The target is a STAS domain-containing protein from unclassified Picosynechococcus, and the sequence shown may be one domain of it: MDINQQAVILRPNYTLVAPNLDGFWRSLHRAINDELSQEILVDLQQVEFIDSAAAVVLSQGTKLAEAHGKRLGCCGINSQVRMVLELTQMEQFVRIFENEAEFFTQTSQLFAA

The binder is a nanobody (VHH) of 125 residues, numbered sequentially along the chain, and its starting sequence is: QVQLVESGGGLVQAGGSLRLSCAASGRTFSLHISGWFRQAPGKEREFVAAIFWSDGSTYYADSVKGRFTISRDNAKNTVYLQMNSLKPEDTAVYYCAANTARPLSETTVRLFFYWGQGTQVTVSS

Predicted starting complex, target first:
């Protein structure tokens, strides 16, 4: 059945760097704490750059979501974003998917019901 | 909100074909992704195929690529699964699934997920 079958997608349309991370974190935290959502997807296809602080925020968001029993993933990353995640060693903590379809169709708990 | 009704299941010989339908009703104006999952006895539910309502993009599980085709009819809010070259391993209950999208802000969207009750497909050898 489809009870508690909701998800939130965040699609930042700005560069994720220290000056704007407070706003991004608040949105992410709100999504994770939303009592109706089971899964959160951060779609980074419009994000050309992140800094190391942003990589940490994504990792912290993933850990927070797991603590709430929720799945959080990222998709749509370019080579710069992937490089920063690798250099900060956050790629092992951030769940990366190619796109929205992969996140929701292959590993989604909402469809696995 | 949204109700999904599958039809078209049944018994078919190996190598045969079958077409499943999933009609959506209710608040269907914001349909985003629809698709099919299946569950065989003793196995977990697995993804079969999906289609995006916006642009018709399709996705398939490796096990059905080249044999199954998902399509849509926007006017009827219906998706179809054409299953060709059926194998006994395709035997399962097939479930239609869909979600709808509601913008929460310029950069945030909430998705709501819905399931049908399933239709049995049995492929005899």
């Amino acid at each position: 059945m489809d009870i508690n079958q909701q998800a939130v997608i965040l699609r930042p349309n700005y560069t994720l760097v220290a000056p704007n991370l407070d706003g991004f974190w608040r949105s992410l935290h709100r999504a994770i704490n939303d009592e109706l959502s089971q899964e959160i997807l951060v779609d980074l296809q419009q994000v050309e750059f992140i800094d190391s602080a942003a990589a940490v925020v994504l990792s912290q968001g993933t850990k927070l979501a797991e603590a709430h029993g929720k799945r959080l993933g990222c998709c749509g990353i370019n080579s710069q974003v992937r490089m920063v995640l690798e250099l900060t060693q956050m790629e092992q903590f951030v769940r990366i998917f190619e796109n929205e379809a992969e996140f929701f169709t292959q590993t989604s708990q909402l469809f696995a019901a | 909100q949204v109700q999904l009704v599958e039809s078209g299941g049944g018994l078919v010989q190996a190598g045969g074909s079958l077409r499943l339908s999933c009609a959506a009703s209710g608040r269907t104006f914001s349909l985003h992704i629809s698709g099919w999952f299946r569950q065989a006895p003793g196995k977990e539910r697995e993804f079969v195929a999906a289609i995006f309502w916006s642009d018709g993009s399709t996705y398939y599980a490796d096990s059905v690529k080249g044999r199954f085709t998902i399509s849509r009819d926007n006017a009827k809010n219906t998706v179809y699964l054409q299953m060709n070259s059926l194998k006994p391993e395709d035997t399962a209950v097939y479930y239609c699934a869909a979600n709808t999208a509601r913008p929460l802000s310029e950069t945030t969207v909430r998705l709501f997920f819905y399931w049908g009750q399933g239709t049995q497909v049995t492929v005899s050898s």

The site on the target has two main parts. One is a strand, Q6 to L10, with the loop residues on either side of it, Q5 and R11 to N13. The other is a helical region running from E100 to F111, which offers the aromatic residues F103, F104 and F111 along with T105, T107 and S108. A loop holding D34, L36 and S37 adds an acidic spot.

The starting binder meets the strand mainly with CDR3. The backbones of its T107, V109, L111 and F113 hydrogen-bond to the backbones of target R11, I9, A7 and Q5. Binder R110 forms a salt bridge with target D34, and H32 in CDR1 hydrogen-bonds to target E100. Binder F113 lies against several residues, including target F104 and F111.

No binding has been measured for anything described here; the structures and the outcomes are all computed.

**Trial 1: T108D**

T108D, in CDR3, ranks far lower than the starting design, which remains the current lead. In the lead, binder T108 makes only light contact with target V8, I9 and L10. The model gives no reliable placement for the variant, so its contacts cannot be compared. A likely reason is that a charged aspartate is poorly suited to a nonpolar stretch of the target.

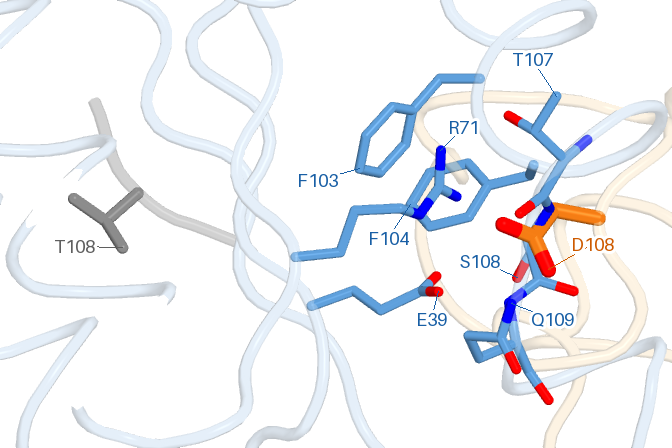
T108D laid onto the earlier design's pose, with the old side chain in gray, the new one in orange and target residues, including F103, F104 and S108, in blue. Dashes in these pictures mark polar contacts in a single prediction; the description keeps to bonds found in a majority of the models.

**Trial 2: F112W**

The substitution is F112W, also in CDR3, and by the model it is much less likely to bind. The starting design stays the current lead. Binder F112 rests on target Q6 there, but the tryptophan variant has no trustworthy pose to set beside it. Perhaps the larger ring system is too bulky for this position.

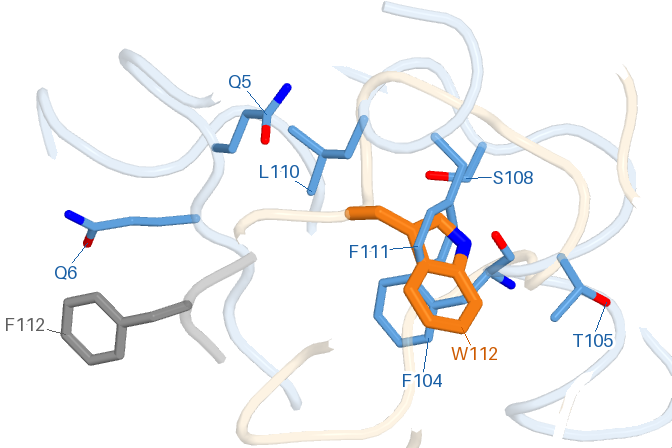
F112W laid onto the earlier design's pose, near target Q5, Q6 and F104.

**Trial 3: F52V and T108V**

Two substitutions are made together, F52V in CDR2 and T108V in CDR3. The pair is a better predicted binder than the starting design and becomes the current lead. Binder F52 touches target E100 and A101, and V52 loses that contact. V108 keeps the light contact with target V8, I9 and L10, while neighboring binder T107 gains one with target P12. Valine's nonpolar side chain plausibly suits the nonpolar stretch by position 108, but the two changes are not separated, so neither can be credited alone.

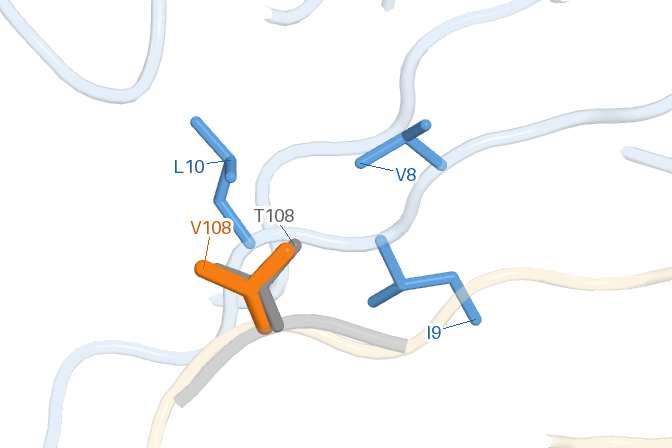
T108V beside target V8, I9 and L10.

**Trial 4: F112V**

With F112V, predicted affinity is higher, and the variant takes over as the current lead. Binder F112 contacts target Q6; V112 keeps that contact and adds one with target N4. Around it, the backbone of binder F113 gains a hydrogen bond to N4, and binder Y114 comes to rest on N4 as well, although F113 gives up its contact with Q6. The smaller side chain may let this end of CDR3 settle closer to the target.

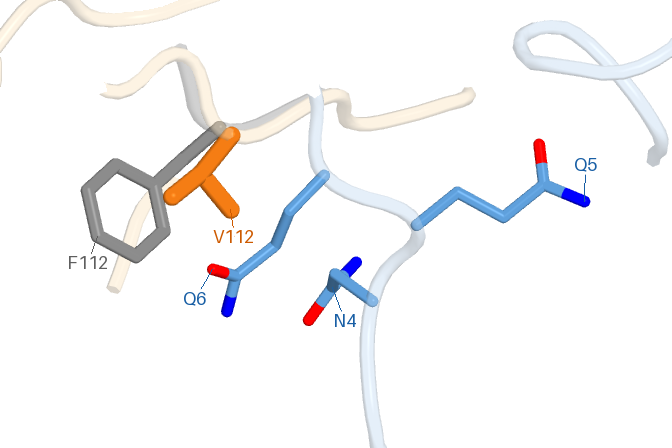
F112V beside target N4, Q5 and Q6.

**Trial 5: Y114D**

Y114D ranks far lower than the current lead, which is kept. In the lead, binder Y114 lies against target N4. D114 has no lasting contact with the target, and the hydrogen bond from the backbone of binder F113 to N4 is lost too, though F113 regains contact with Q6. The small acidic side chain probably cannot replace the broad aromatic surface of tyrosine.

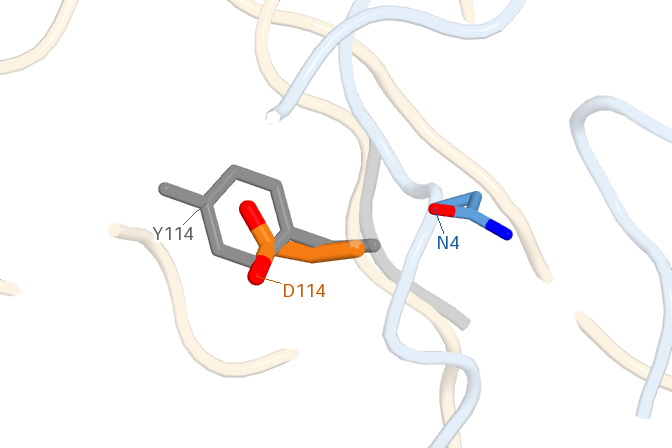
Y114D beside target N4.

**Trial 6: V109I**

Here V109I leaves the predicted ranking essentially unchanged, and the current lead stays in place. Both side chains sit in CDR3 on a backbone that pairs with the backbone of target I9. The isoleucine adds contacts with target I9 and R11, and binder F113 touches Q6 again. Valine and isoleucine are both nonpolar and close in size, which may be why the extra contact changes so little.

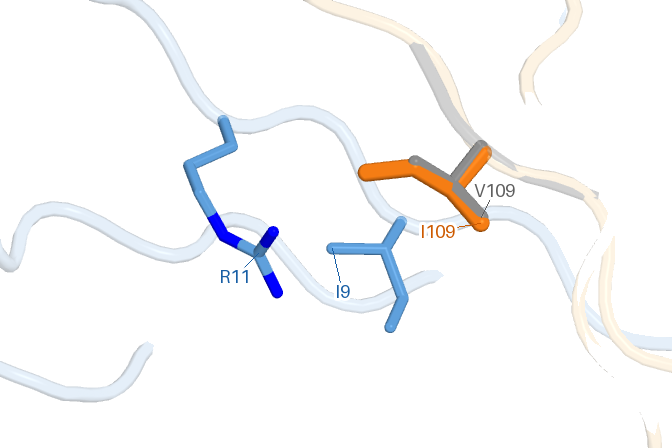
V109I beside target I9 and R11.

**Trial 7: I33D**

I33D, in CDR1, is a poorer predicted binder than the current lead, so the lead does not change. Binder I33 only grazes target E100. D33 places a second negative charge close to that glutamate, and the contact between binder V112 and target N4 disappears. Repulsion between the two like charges is the likely reason.

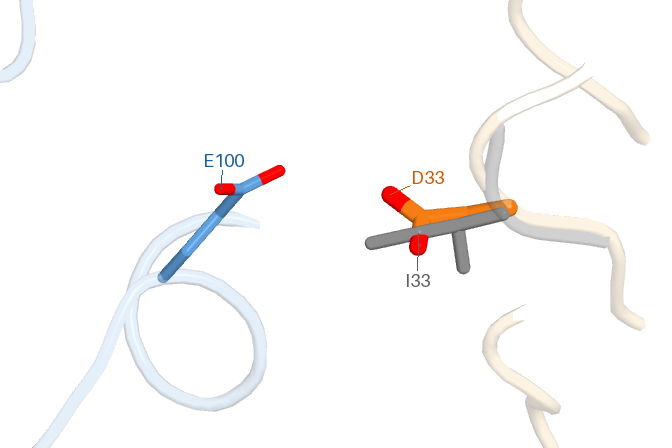
I33D beside target E100.

**Trial 8: L111F**

L111F, in the middle of CDR3, is more likely to bind, by the model, and becomes the current lead. The backbone pairing with target A7 is kept, as is the side chain's contact with target I9. F111 trades the leucine's contact with target F104 for one with E100. Binder I33 and F37 now reach F104, and F37 also reaches T105. There are losses as well: binder H32 no longer rests on E100, F37 leaves target F111, and binder R110 drops its hydrogen bond to S37. The larger aromatic side chain may favor the arrangement in which its neighbors cover F104.

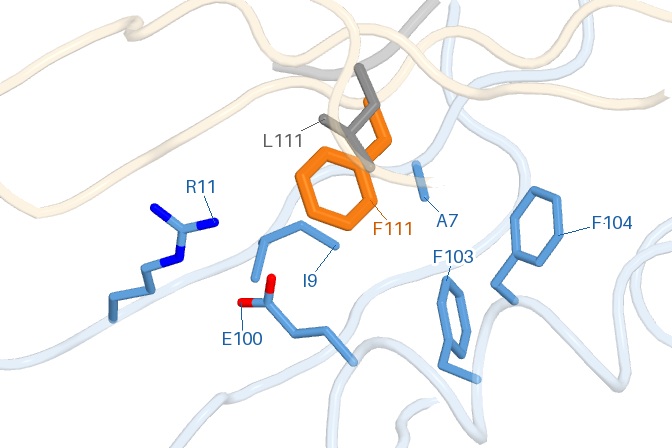
L111F beside target A7, I9, E100 and F104.

**Trial 9: S34H and R110F**

S34H in CDR1 and R110F in CDR3 are tested together, and the double variant ranks far lower. The current lead is retained. Binder S34 lightly touches target F104, a contact H34 does not keep. R110 hydrogen-bonds to target Q6, forms a salt bridge with D34 and lies against L36; F110 has only a contact with V8. Contacts from binder F37 to F104 and T105, and from binder R45 to S108, are also lost. Losing the arginine's charge opposite D34 probably hurts, but the trial cannot divide the effect between the two substitutions.

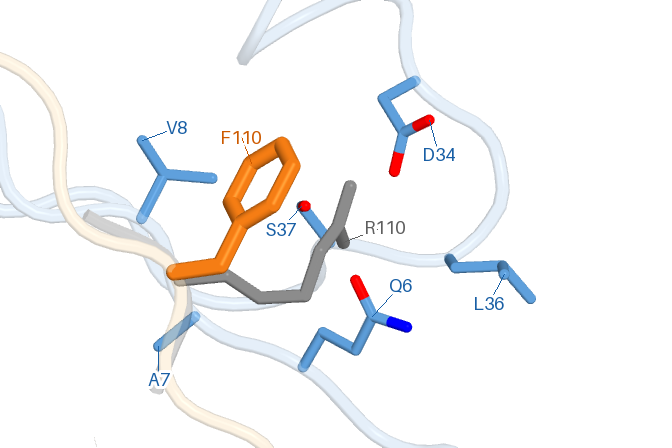
R110F beside target Q6, V8, D34 and L36.

**Trial 10: F113R**

For F113R, predicted affinity is much lower, and the current lead stands. Binder F113 lies against target Q5, F103, F104, T107 and F111. R113 keeps the backbone pairing with Q5 and its contact there, and its side chain hydrogen-bonds to the backbone of F104, but the other side-chain contacts are gone. A charged arginine is likely a poor substitute for an aromatic ring among three target phenylalanines.

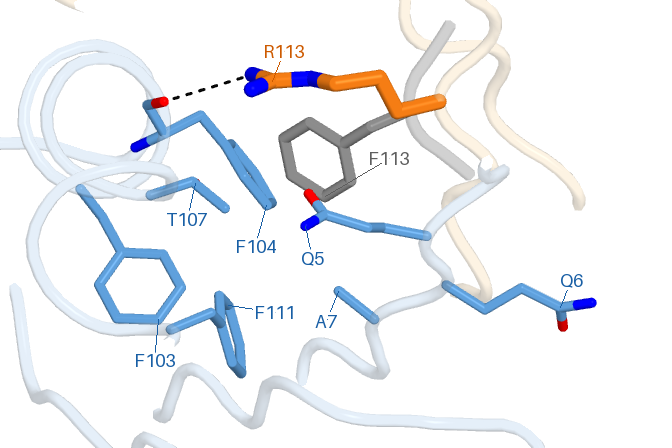
F113R among target Q5, F103, F104, T107 and F111.

**Trial 11: H32Y**

H32Y, in CDR1, is much less likely to bind, by the model, and does not displace the current lead. Both H32 and Y32 hydrogen-bond to target E100. The differences lie nearby: binder I33 and F37 lose their contacts with F104, F37 also leaves S108, and binder F111 moves onto F104. These shifts accompany the drop, but the contacts do not explain why it is so large.

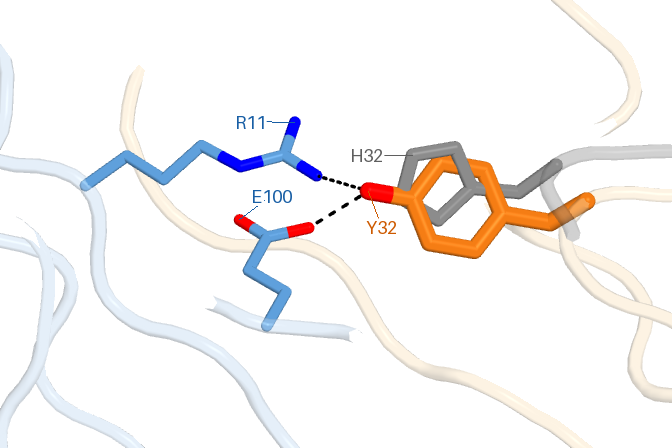
H32Y beside target R11 and E100.

**Trial 12: V112T**

V112T ranks about level with the current lead, which is unchanged. Both V112 and T112 rest on target Q6, and the only listed loss is the contact between binder V109 and target R11. The two side chains are similar in size, so a near-equal result is reasonable.

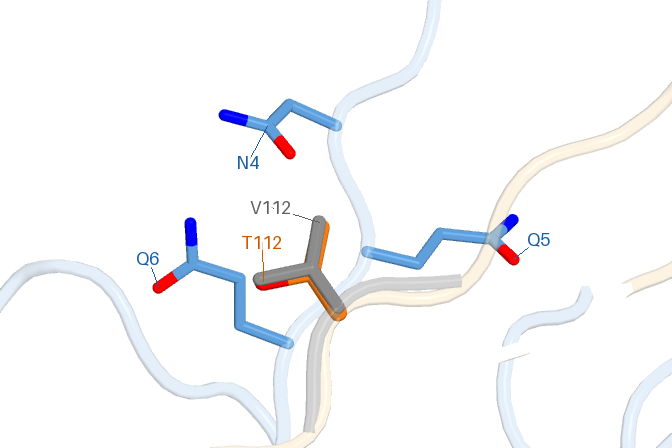
V112T beside target N4, Q5 and Q6.

**Trial 13: I33L**

The substitution I33L is a far poorer predicted binder, and the current lead holds. In this lead, binder I33 lies against target E100, A101 and F104, whereas L33 touches only F104. Binder F37 loses F104, and binder R45 loses both its contact with S108 and its backbone hydrogen bond to that residue. Isoleucine and leucine are equally greasy and nearly the same size, so the difference may come from side-chain shape; the contacts do not settle it.

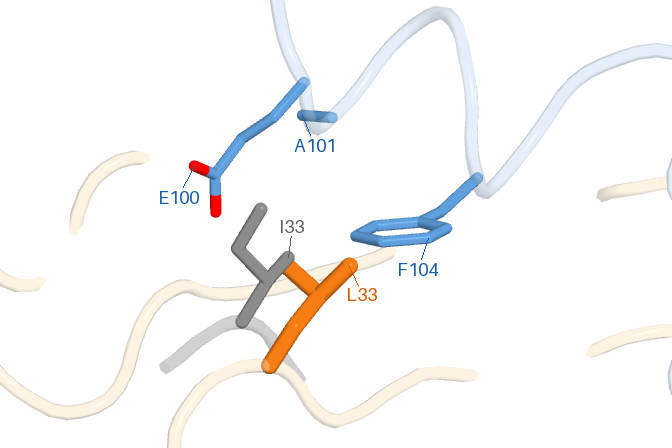
I33L beside target E100, A101 and F104.

**Trial 14: T107Q**

T107Q, in CDR3, lowers predicted affinity sharply, leaving the current lead as it is. The backbone pairing with target R11 survives. Binder T107 rests on target P12, while Q107 touches R11 and N13 instead. Binder R110 and F113 gain contacts, but R45 loses its contact and hydrogen bond with S108. The longer glutamine may fit less well here, though the mixed gains and losses leave the size of the drop unexplained.

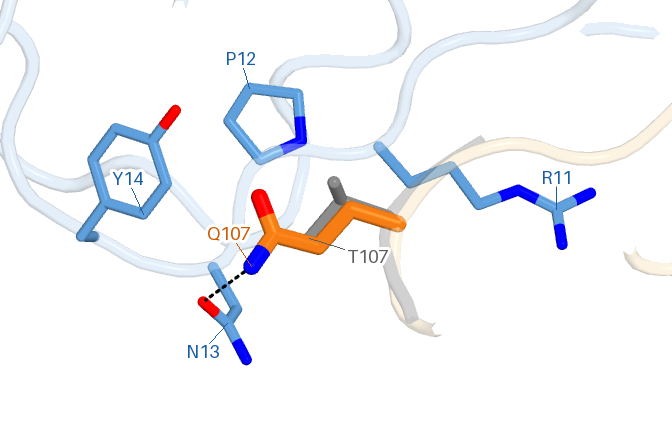
T107Q beside target R11, P12 and N13.

**Trial 15: V112S**

With V112S there is no clear change in predicted ranking, and the current lead remains. Binder V112 rests on target Q6, while S112 only brushes Q5 and Q6. The contact from binder V109 to R11 is lost as well. The side chain at 112 seems to contribute little by itself, provided it is small.

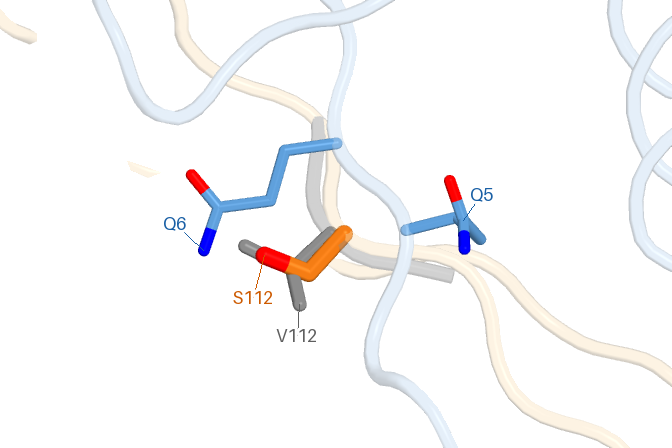
V112S beside target Q5 and Q6.

**Trial 16: V109D**

V109D ranks far lower than the current lead, which is not replaced. D109 keeps the backbone pairing with target I9 and forms a salt bridge with R11, where V109 makes a nonpolar contact. Elsewhere, binder R45 loses its backbone hydrogen bond to S108, T107 leaves P12, and W115 loses its hydrogen bond to Q5. The new salt bridge evidently does not make up for the change in the model, but the contacts do not show why.

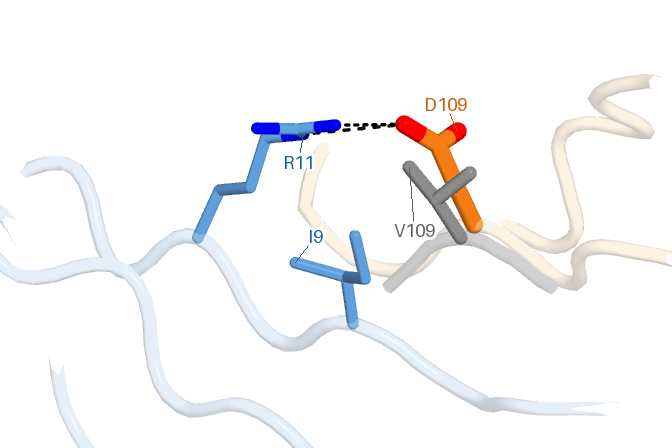
V109D beside target I9 and R11.

**Final design**

The best design overall is the lead set in trial 8, which carries F52V, T108V, F112V and L111F. It ranks far higher than the starting design, and its predicted interface is confident. Its sequence is: QVQLVESGGGLVQAGGSLRLSCAASGRTFSLHISGWFRQAPGKEREFVAAIVWSDGSTYYADSVKGRFTISRDNAKNTVYLQMNSLKPEDTAVYYCAANTARPLSETVVRFVFYWGQGTQVTVSS

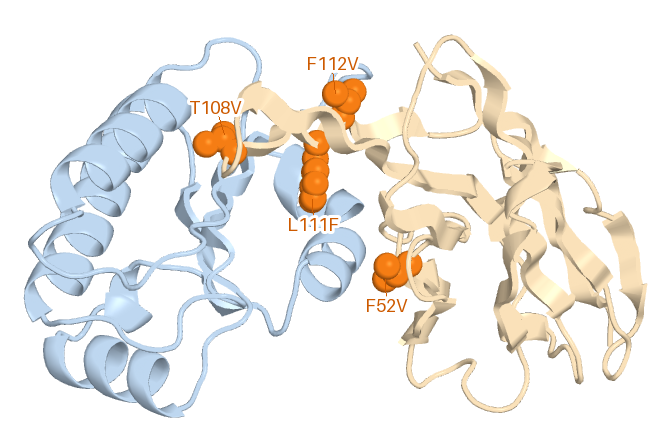
The whole final complex, with the target in pale blue, the binder in pale orange and the side chains that differ from the start as orange spheres.

**What this target favors in a binder**

The predictions favor a CDR3 that pairs, backbone to backbone, with the target from Q5 to R11, through binder positions 107, 109, 111 and 113. That pairing is not enough alone, since several variants that keep it still rank far lower.

Position 113 favors an aromatic side chain among target F103, F104 and F111, and arginine is a poor replacement. Position 111 favors phenylalanine over leucine. Position 112 favors a small side chain: valine, threonine and serine rank alike, phenylalanine ranks lower and tryptophan far lower. Position 109 accepts valine or isoleucine but not aspartate, even with R11 nearby. At 108, aspartate is best avoided; valine is present in the better designs, but its own share is unknown because it arrived with F52V. Threonine is preferred to glutamine at 107, and tyrosine to aspartate at 114.

In CDR1, isoleucine at 33 is favored over leucine and over aspartate, which brings a negative charge close to E100. Histidine at 32 is favored over tyrosine. Arginine at 110 is worth keeping for its salt bridge with D34, although its replacement was tested only alongside S34H.